The surface we are looking at belongs to a bacterial FAS1-like dehydratase domain-containing protein. It offers an exposed strand edge, a neighboring patch rich in aromatic side chains, and a mixed stretch of helices and loops. Our 73-residue minibinder lays its second strand along that edge and its third helix across the rest. All the structures and binding outcomes here come from computation rather than measurement.

Here is the target: MLVMGTLYEDRLRQHIGNESEPIEAVDAVCPQMIRHWVEIMEDRNPAYSDPEWAGTSRHGGLVAPGSMMQVWSMAPHWPERPLPDLPFAPVDEALEEAGYTEIVATEQSQTITALAKVGEPVTFTVRLTDVSDSEHKTRLGEAYFVTFEYRFSDPRGDLLGTQSFTYMRYRPQTEDTEEPAA

And here is the starting binder, our first working design: MLEVTRDREKNELTIEARFDPELEAKIEKRAEKHGISVEAISSGKPSVEELLKILAPVLAEMTREAIDEFERE

This is the structural model for those sequences.
């Protein structure tokens, strides 16, 4: 493996700032998806389920919970989605091929700016925002951290919100050693 | 750590999660309540997209009250 070290990190980090083309969510915001979500969450907020209340609210009509934001980016389980590779995929593939085969989420930040309205499509982009500049020792093993951001927009181009996600790919430590690299 | 912050000037709500051991334990407990096996997640080596799919409903449940307050008004 010739690519461990500063040159390896530079090749991973060259992808920082890459952003997808706009992607239209598979489904427009529909009441059936919202009802399923609120039933699972046991959420009684009338903005999501009561058209009369929602119509007189600041929303002006039924809206999806802001917590459903990530739902709008999900591909159908079947058939296989034909969506393009996301900007973090080359980094993720390179790390996995280099032996960082384990994965865990480390941080997430979501900002809700406006709520998606029933009947409207949602569009999103994904941008790779960071890859760590070195290998880090963590309690789980040697790791690289990857951060990307989803941005969700309504049909007028106005921002609904963002979701930034950081995960690490790591090599697990063996059970009989937790020594520092020296 | 799970933190919810309201920006009243922009009328925005920010939810920040750092998946330290305490938060991970809470997530695991709630995931099991919804029939999501934590062992299957760990031993299955999920994709990034699978991680997002698993975390979204759990984090939403954990922040429901704060989000409802923000969005109802």
């Amino acid at each position: 493996m010739l690519v461990m070290g500063t040159l390896y990190e530079d090749r991973l980090r060259q992808h920082i700032g890459n952003e997808s083309e706009p992607i239209e969510a598979v489904d427009a915001v529909c009441p059936q998806m919202i009802r399923h979500w609120v039933e699972i969450m046991e959420d009684r907020n009338p903005a999501y389920s009561d058209p009369e209340w929602a119509g007189t609210s600041r929303h002006g009509g039924l809206v999806a919970p802001g917590s459903m934001m990530q739902v709008w980016s999900m591909a159908p389980h079947w058939p296989e989605r034909p969506l393009p590779d996301l900007p973090f995929a080359p980094v993720d593939e390179a790390l996995e091929e280099a032996g960082y085969t384990e994965i865990v989420a480390t941080e997430q930040s979501q900002t809700i700016t406006a709520l998606a309205k029933v009947g409207e499509p949602v569009t999103f982009t994904v941008r790779l925002t960071d890859v760590s500049d070195s290998e880090h020792k963590t309690r789980l093993g040697e790791a690289y951290f990857v951060t990307f951001e989803y941005r969700f927009s309504d049909p007028r181009g106005d921002l609904l919100g963002t979701q930034s996600f950081t995960y690490m790919r790591y090599r697990p430590q063996t059970e009989d050693t937790e020594e520092p690299a020296a | 750590m799970l933190e919810v912050t309201r920006d009243r000037e922009k009328n925005e709500l920010t939810i920040e999660a750092r998946f330290d051991p305490e938060l991970e334990a809470k997530i695991e407990k709630r995931a099991e309540k919804h029939g999501i096996s934590v062992e299957a997640i760990s031993s299955g080596k999920p994709s990034v997209e699978e991680l997002l799919k698993i975390l979204a409903p759990v984090l939403a449940e954990m922040t429901r009250e704060a989000i409802d307050e923000f969005e109802r008004e």

## Design 1

We begin by building p.Phe70Trp and p.Glu71Asp into the binder. The variant is predicted to bind about as well as before. Trp70 extends from target Ile112 to Thr113 and Leu115, while the shorter Asp71 keeps its hydrogen bond to target Tyr48 but loses one to Gly66. Gains and losses may cancel, and we keep neither change.

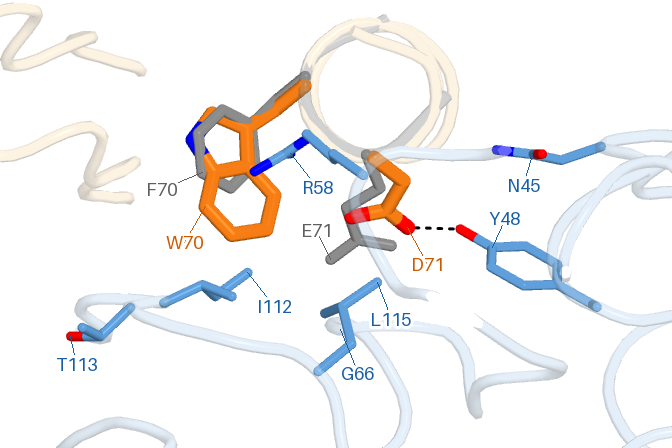
Here are p.Glu71Asp and p.Phe70Trp near target Tyr48, Ile112 and Leu115, with old side chains gray, new ones orange and target residues blue. In every panel, a dashed line is a polar contact in that particular model; the text goes by what most predictions agree on, which may be fewer bonds.

## Design 2

What p.Ala17Leu and p.Phe70Ile produce is essentially unaltered predicted binding. Leu17 keeps the backbone pairing with target Gln108 and adds packing against it, while Ile70 gives up the contact with target Ile112. The working design stays.

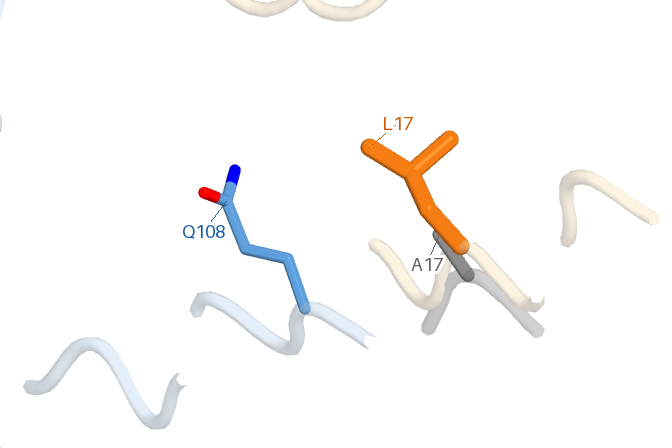
We see p.Ala17Leu beside target Gln108.

## Design 3

The computed affinity with p.Glu71Gln and p.Glu73His roughly equals that of the working design. Neither new residue holds a steady contact, although Glu71 has hydrogen bonds to target Tyr48, His59 and Gly66. That suggests the binder's tip contributes little here.

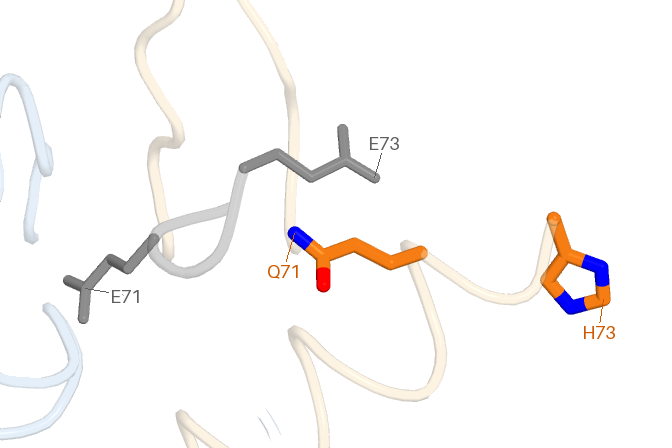
For p.Glu71Gln and p.Glu73His, the old binder is laid over the new pose, with no target residue near enough to draw.

## Design 4

Next come p.Thr14Ser and p.Val48Tyr, and this variant is predicted to be by far the weaker binder. Val48 nestles against target Phe88, Phe148 and Tyr167. The tyrosine instead meets target Met33, Val71 and Met74, and the binder shifts, perhaps because the ring cannot fit the original site. Ser14 also loses the hydrogen bond to target Thr111, so we cannot blame either change alone.

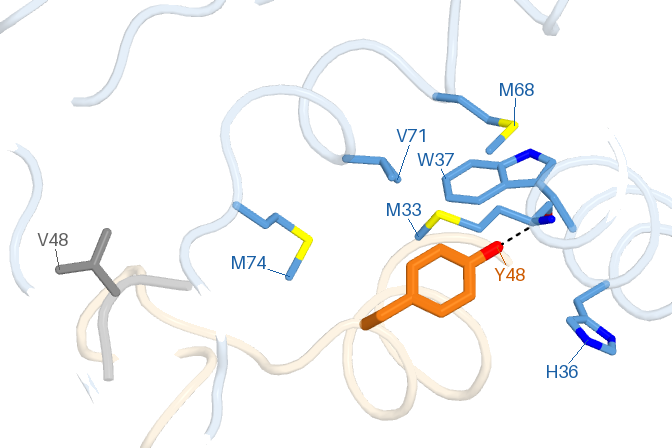
This overlay of the old binder on the new pose shows p.Val48Tyr near target Met33, Val71 and Met74.

## Design 5

Together, p.Phe19Asn and p.Lys53Asp produce much weaker predicted binding. Phe19 lies across the target strand from Ala105 to Gln108. Asn19 keeps the backbone pairing and adds a hydrogen bond to target Ala105, but rests only against Thr106. Losing the ring's coverage is a plausible cost, though binder position 53 also reverses its charge beside target Met74.

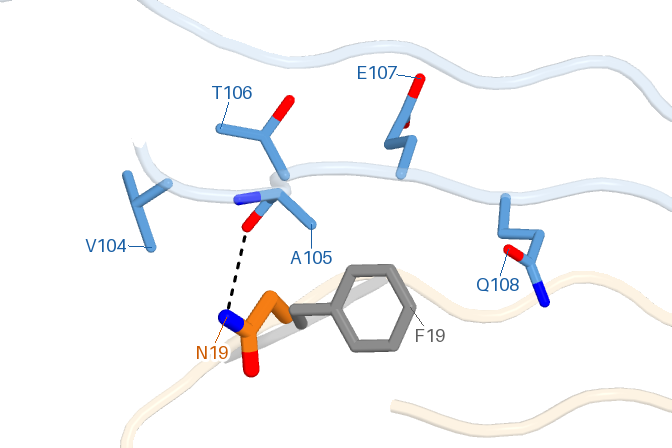
Here p.Phe19Asn faces target residues Val104 through Gln108.

## Design 6

The modelled affinity conferred by p.Pro46Trp, p.Glu49Trp and p.Arg64His trails far behind the working design's. The tryptophans find target Ala105 and Leu86, but binder positions 46 and 51 lose target Ile103, and Leu52 loses target Phe148. His64 also drops the hydrogen bond to target Met41. The added bulk may unseat the helix.

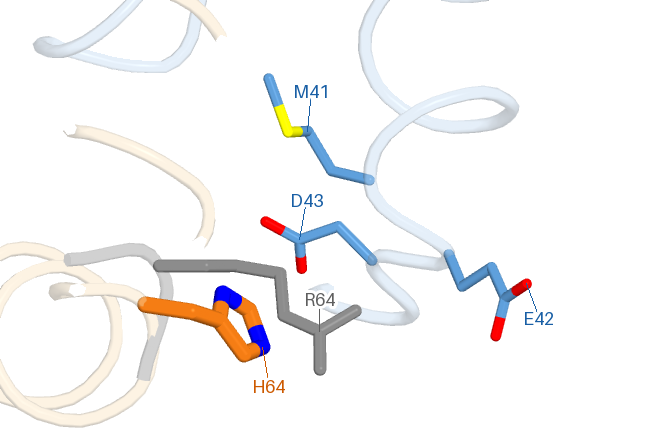
We see p.Arg64His beside target Met41, Glu42 and Asp43.

## Design 7

The variant with p.Ile15Leu and p.Glu71Asp is expected to be neither appreciably stronger nor weaker. Leu15 adds packing against target Gln110, and Asp71 preserves the glutamate's hydrogen bonds, while helix contacts with target Trp37 and Met41 slip. We leave these conservative changes behind.

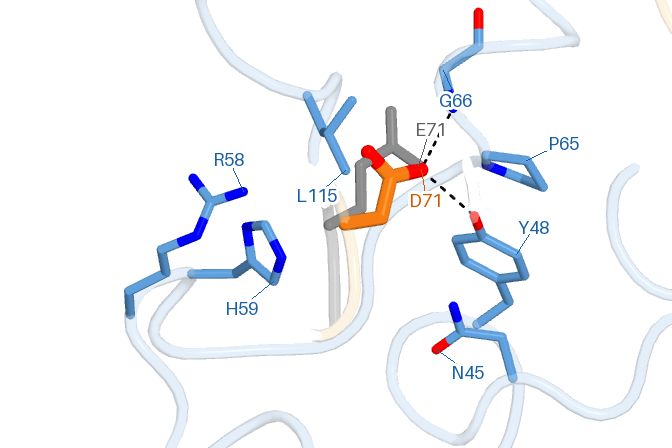
This is p.Glu71Asp among target Tyr48, His59, Gly66 and Leu115.

## Design 8

What p.Val48Trp and p.Asp68Tyr produce is far weaker computed binding. Trp48 stays on the aromatic patch and reaches target Ile103, but binder Pro46 and Leu51 lose that same residue, and Leu52 loses target Phe148. This looks like crowding, although Tyr68 also gives up hydrogen bonds to target Asn45 and Tyr48.

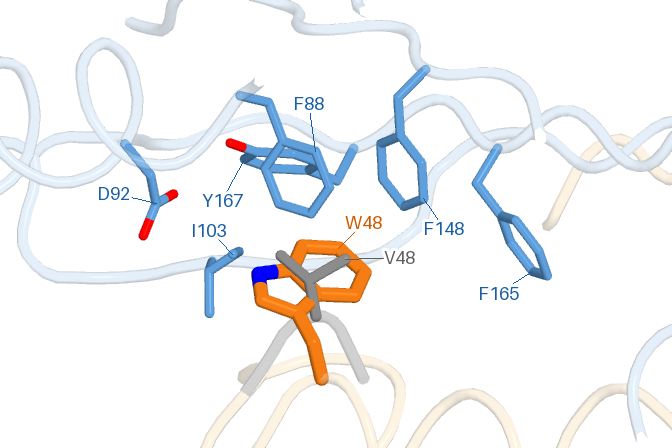
Here p.Val48Trp sits among target Phe88, Ile103, Phe148 and Tyr167.

## Design 9

With p.Asp68Gln and p.Glu73Lys, predicted affinity about matches the working design's. Gln68 replaces a like-charge encounter with target Asp43 by a hydrogen bond, but loses those to Asn45 and Tyr48, possibly an even trade. Binder position 73 only grazes target Arg58 either way.

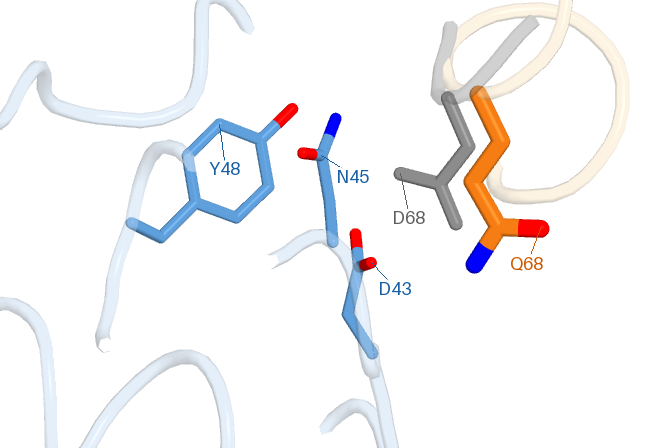
We see p.Asp68Gln with target Asp43, Asn45 and Tyr48.

## Design 10

Now we take p.Phe19Ile and p.Glu49Gly, which make a weaker predicted binder. Ile19 remains hydrophobic and touches target Ala105 and Thr106, but misses Glu107 and Gln108, again suggesting that the ring's breadth matters. Binder position 49 hardly meets the target, though glycine could loosen its helix.

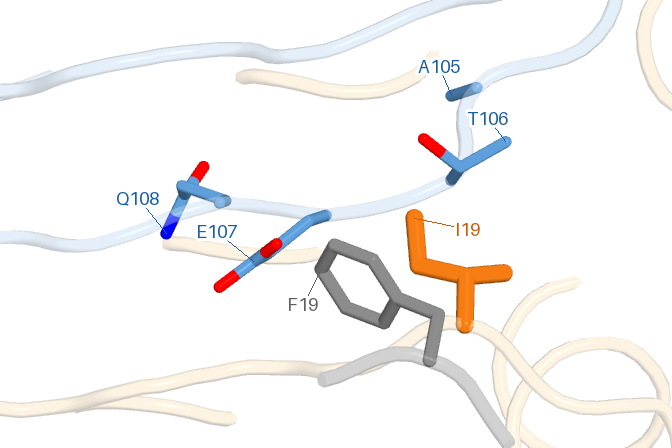
Here p.Phe19Ile lies along target Ala105 through Gln108.

## Design 11

Combining p.Val48Met, p.Leu52Gln and p.Arg72Phe leaves modelled binding largely unaltered. Met48 leaves target Phe88 for Ile103 and Phe165. Gln52 trades aromatic packing for a hydrogen bond to target Tyr150. Phe72 reaches target Ile112, Thr113 and Leu115, while binder Glu12 loses Thr113. We are still working from the starting sequence.

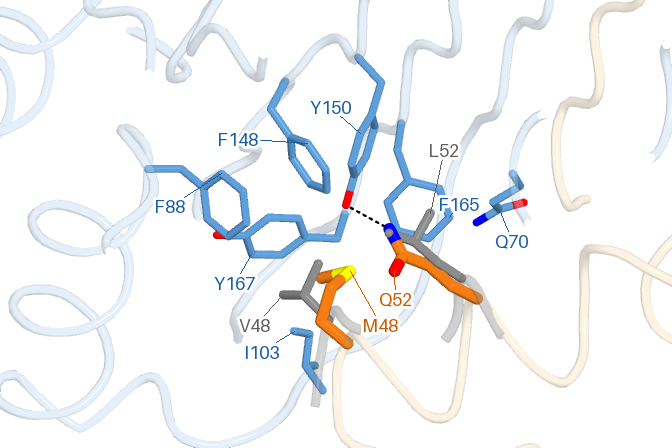
We see p.Leu52Gln and p.Val48Met near target Gln70, Phe148, Tyr150 and Tyr167.

## Design 12

The predicted affinity conferred by p.Leu52Gln, p.Arg64Gln and p.Glu71Asp exceeds that of the working design. This time Gln52 bonds to target Tyr150 while keeping all of leucine's packing, so it may satisfy a hydroxyl without sacrificing fit. Gln64 retains target Met41 and Asp43, and Asp71 adds packing against target Tyr48. No variant isolates the cause, and we carry all three forward.

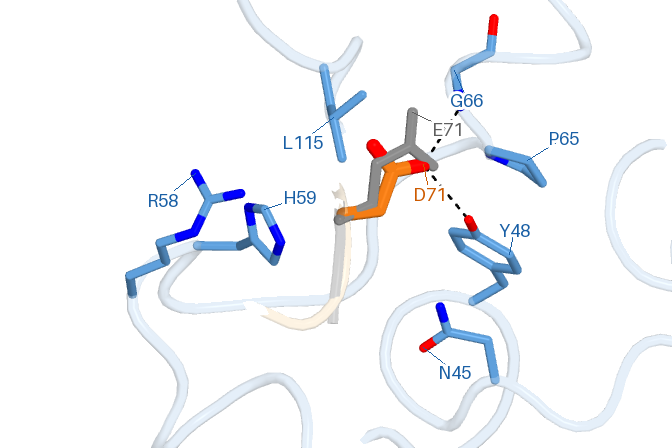
Here is p.Glu71Asp beside target Tyr48, His59, Gly66 and Leu115.

## Design 13

From this working design we build p.Val48Met with p.Asp68Asn, and it is the weaker binder in the prediction. Met48 adds target Ile103, while binder Leu51 loses target Val104. Asn68 gains a hydrogen bond to target Asp43 and loses the one to Tyr48. These exchanges do not clearly explain the decline.

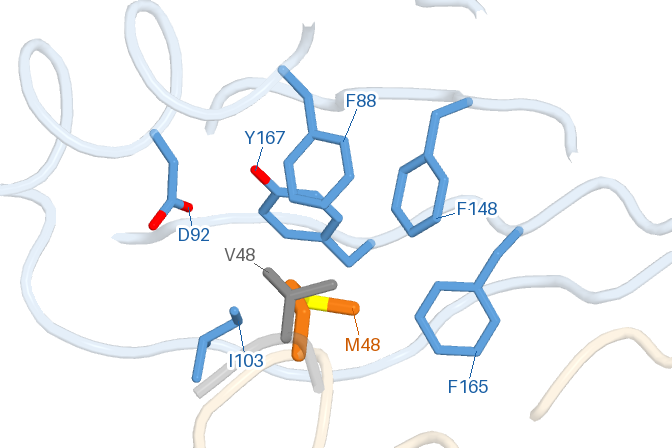
This is p.Val48Met among target Phe88, Ile103, Phe148 and Phe165.

## Design 14

What p.Ala56Leu and p.Ile67Val produce is tighter predicted binding. Where Ala56 touches only target Gln70, leucine reaches Trp37, Val71 and Met74. Val67 keeps target Gly66 and Ile112 but releases Ser67. Burying more hydrophobic surface with Leu56 is a likely explanation, but the changes come together, and we keep both.

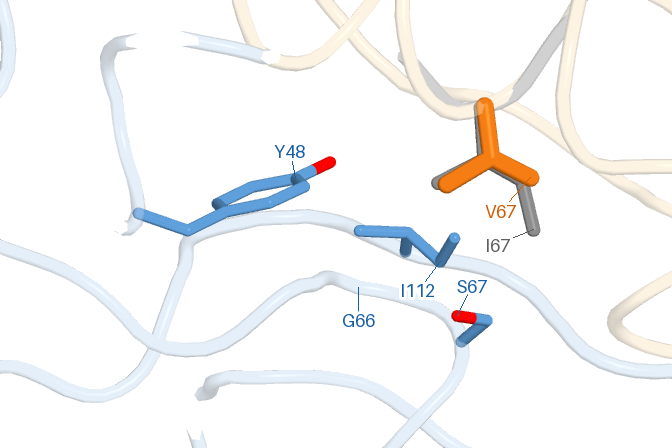
We see p.Ile67Val near target Gly66, Ser67 and Ile112.

## Design 15

The computed affinity with p.Pro46Gly and p.Val48Ile surpasses the working design's. Gly46 largely lets go of target Ile103, while binder Gly44 gains a backbone hydrogen bond to it, perhaps because the loop is freer. Ile48, branched like valine, keeps target Phe88, Phe148 and Tyr167, though not Phe165. We adopt both without knowing their separate shares.

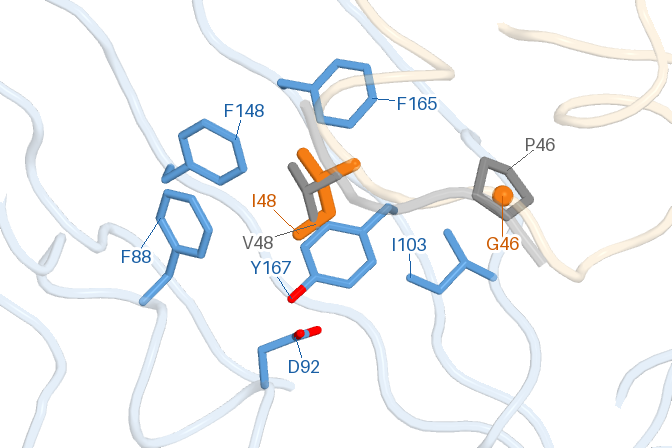
Here are p.Val48Ile and p.Pro46Gly with target Phe88, Ile103, Phe148 and Tyr167.

## What this target wants

Our best design carries p.Pro46Gly, p.Val48Ile, p.Leu52Gln, p.Ala56Leu, p.Arg64Gln, p.Ile67Val and p.Glu71Asp, and is predicted to bind far better than the start.

Its sequence is: MLEVTRDREKNELTIEARFDPELEAKIEKRAEKHGISVEAISSGKGSIEELQKILLPVLAEMTQEAVDEFDRE

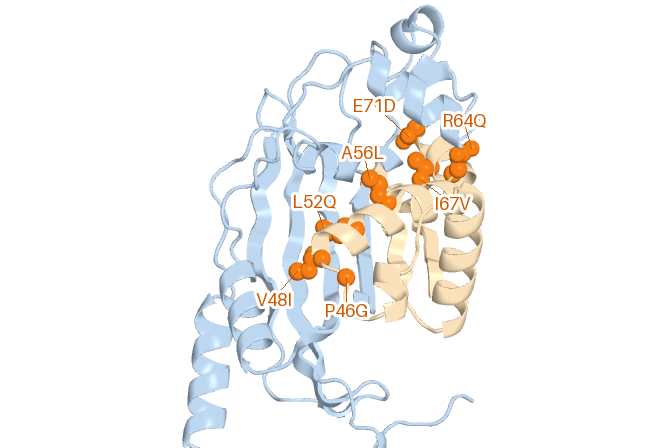
The final complex shows the target in pale blue, the binder in pale orange and the changed side chains as orange spheres.

So what do the predictions favor, remembering that every change comes in company? They favor a binder whose residues 13 to 19 pair with the target's strand edge, with phenylalanine at 19 covering it. A flexible glycine at binder position 46 accompanies further backbone pairing with target Ile103.

Along the binder's helix, they favor a modest branched hydrophobe at 48 for the aromatic patch, a glutamine at 52 that bonds to target Tyr150, and a leucine at 56 against target Trp37, Val71 and Met74. Binder Gln64, Val67, Asp68 and Asp71 suit the far end, although positions 70 to 73 appear tolerant.

They disfavor large aromatics at binder positions 46 and 48, and losing the ring at 19. Above all, be wary of a bigger side chain whose new contacts come at the expense of its neighbors'.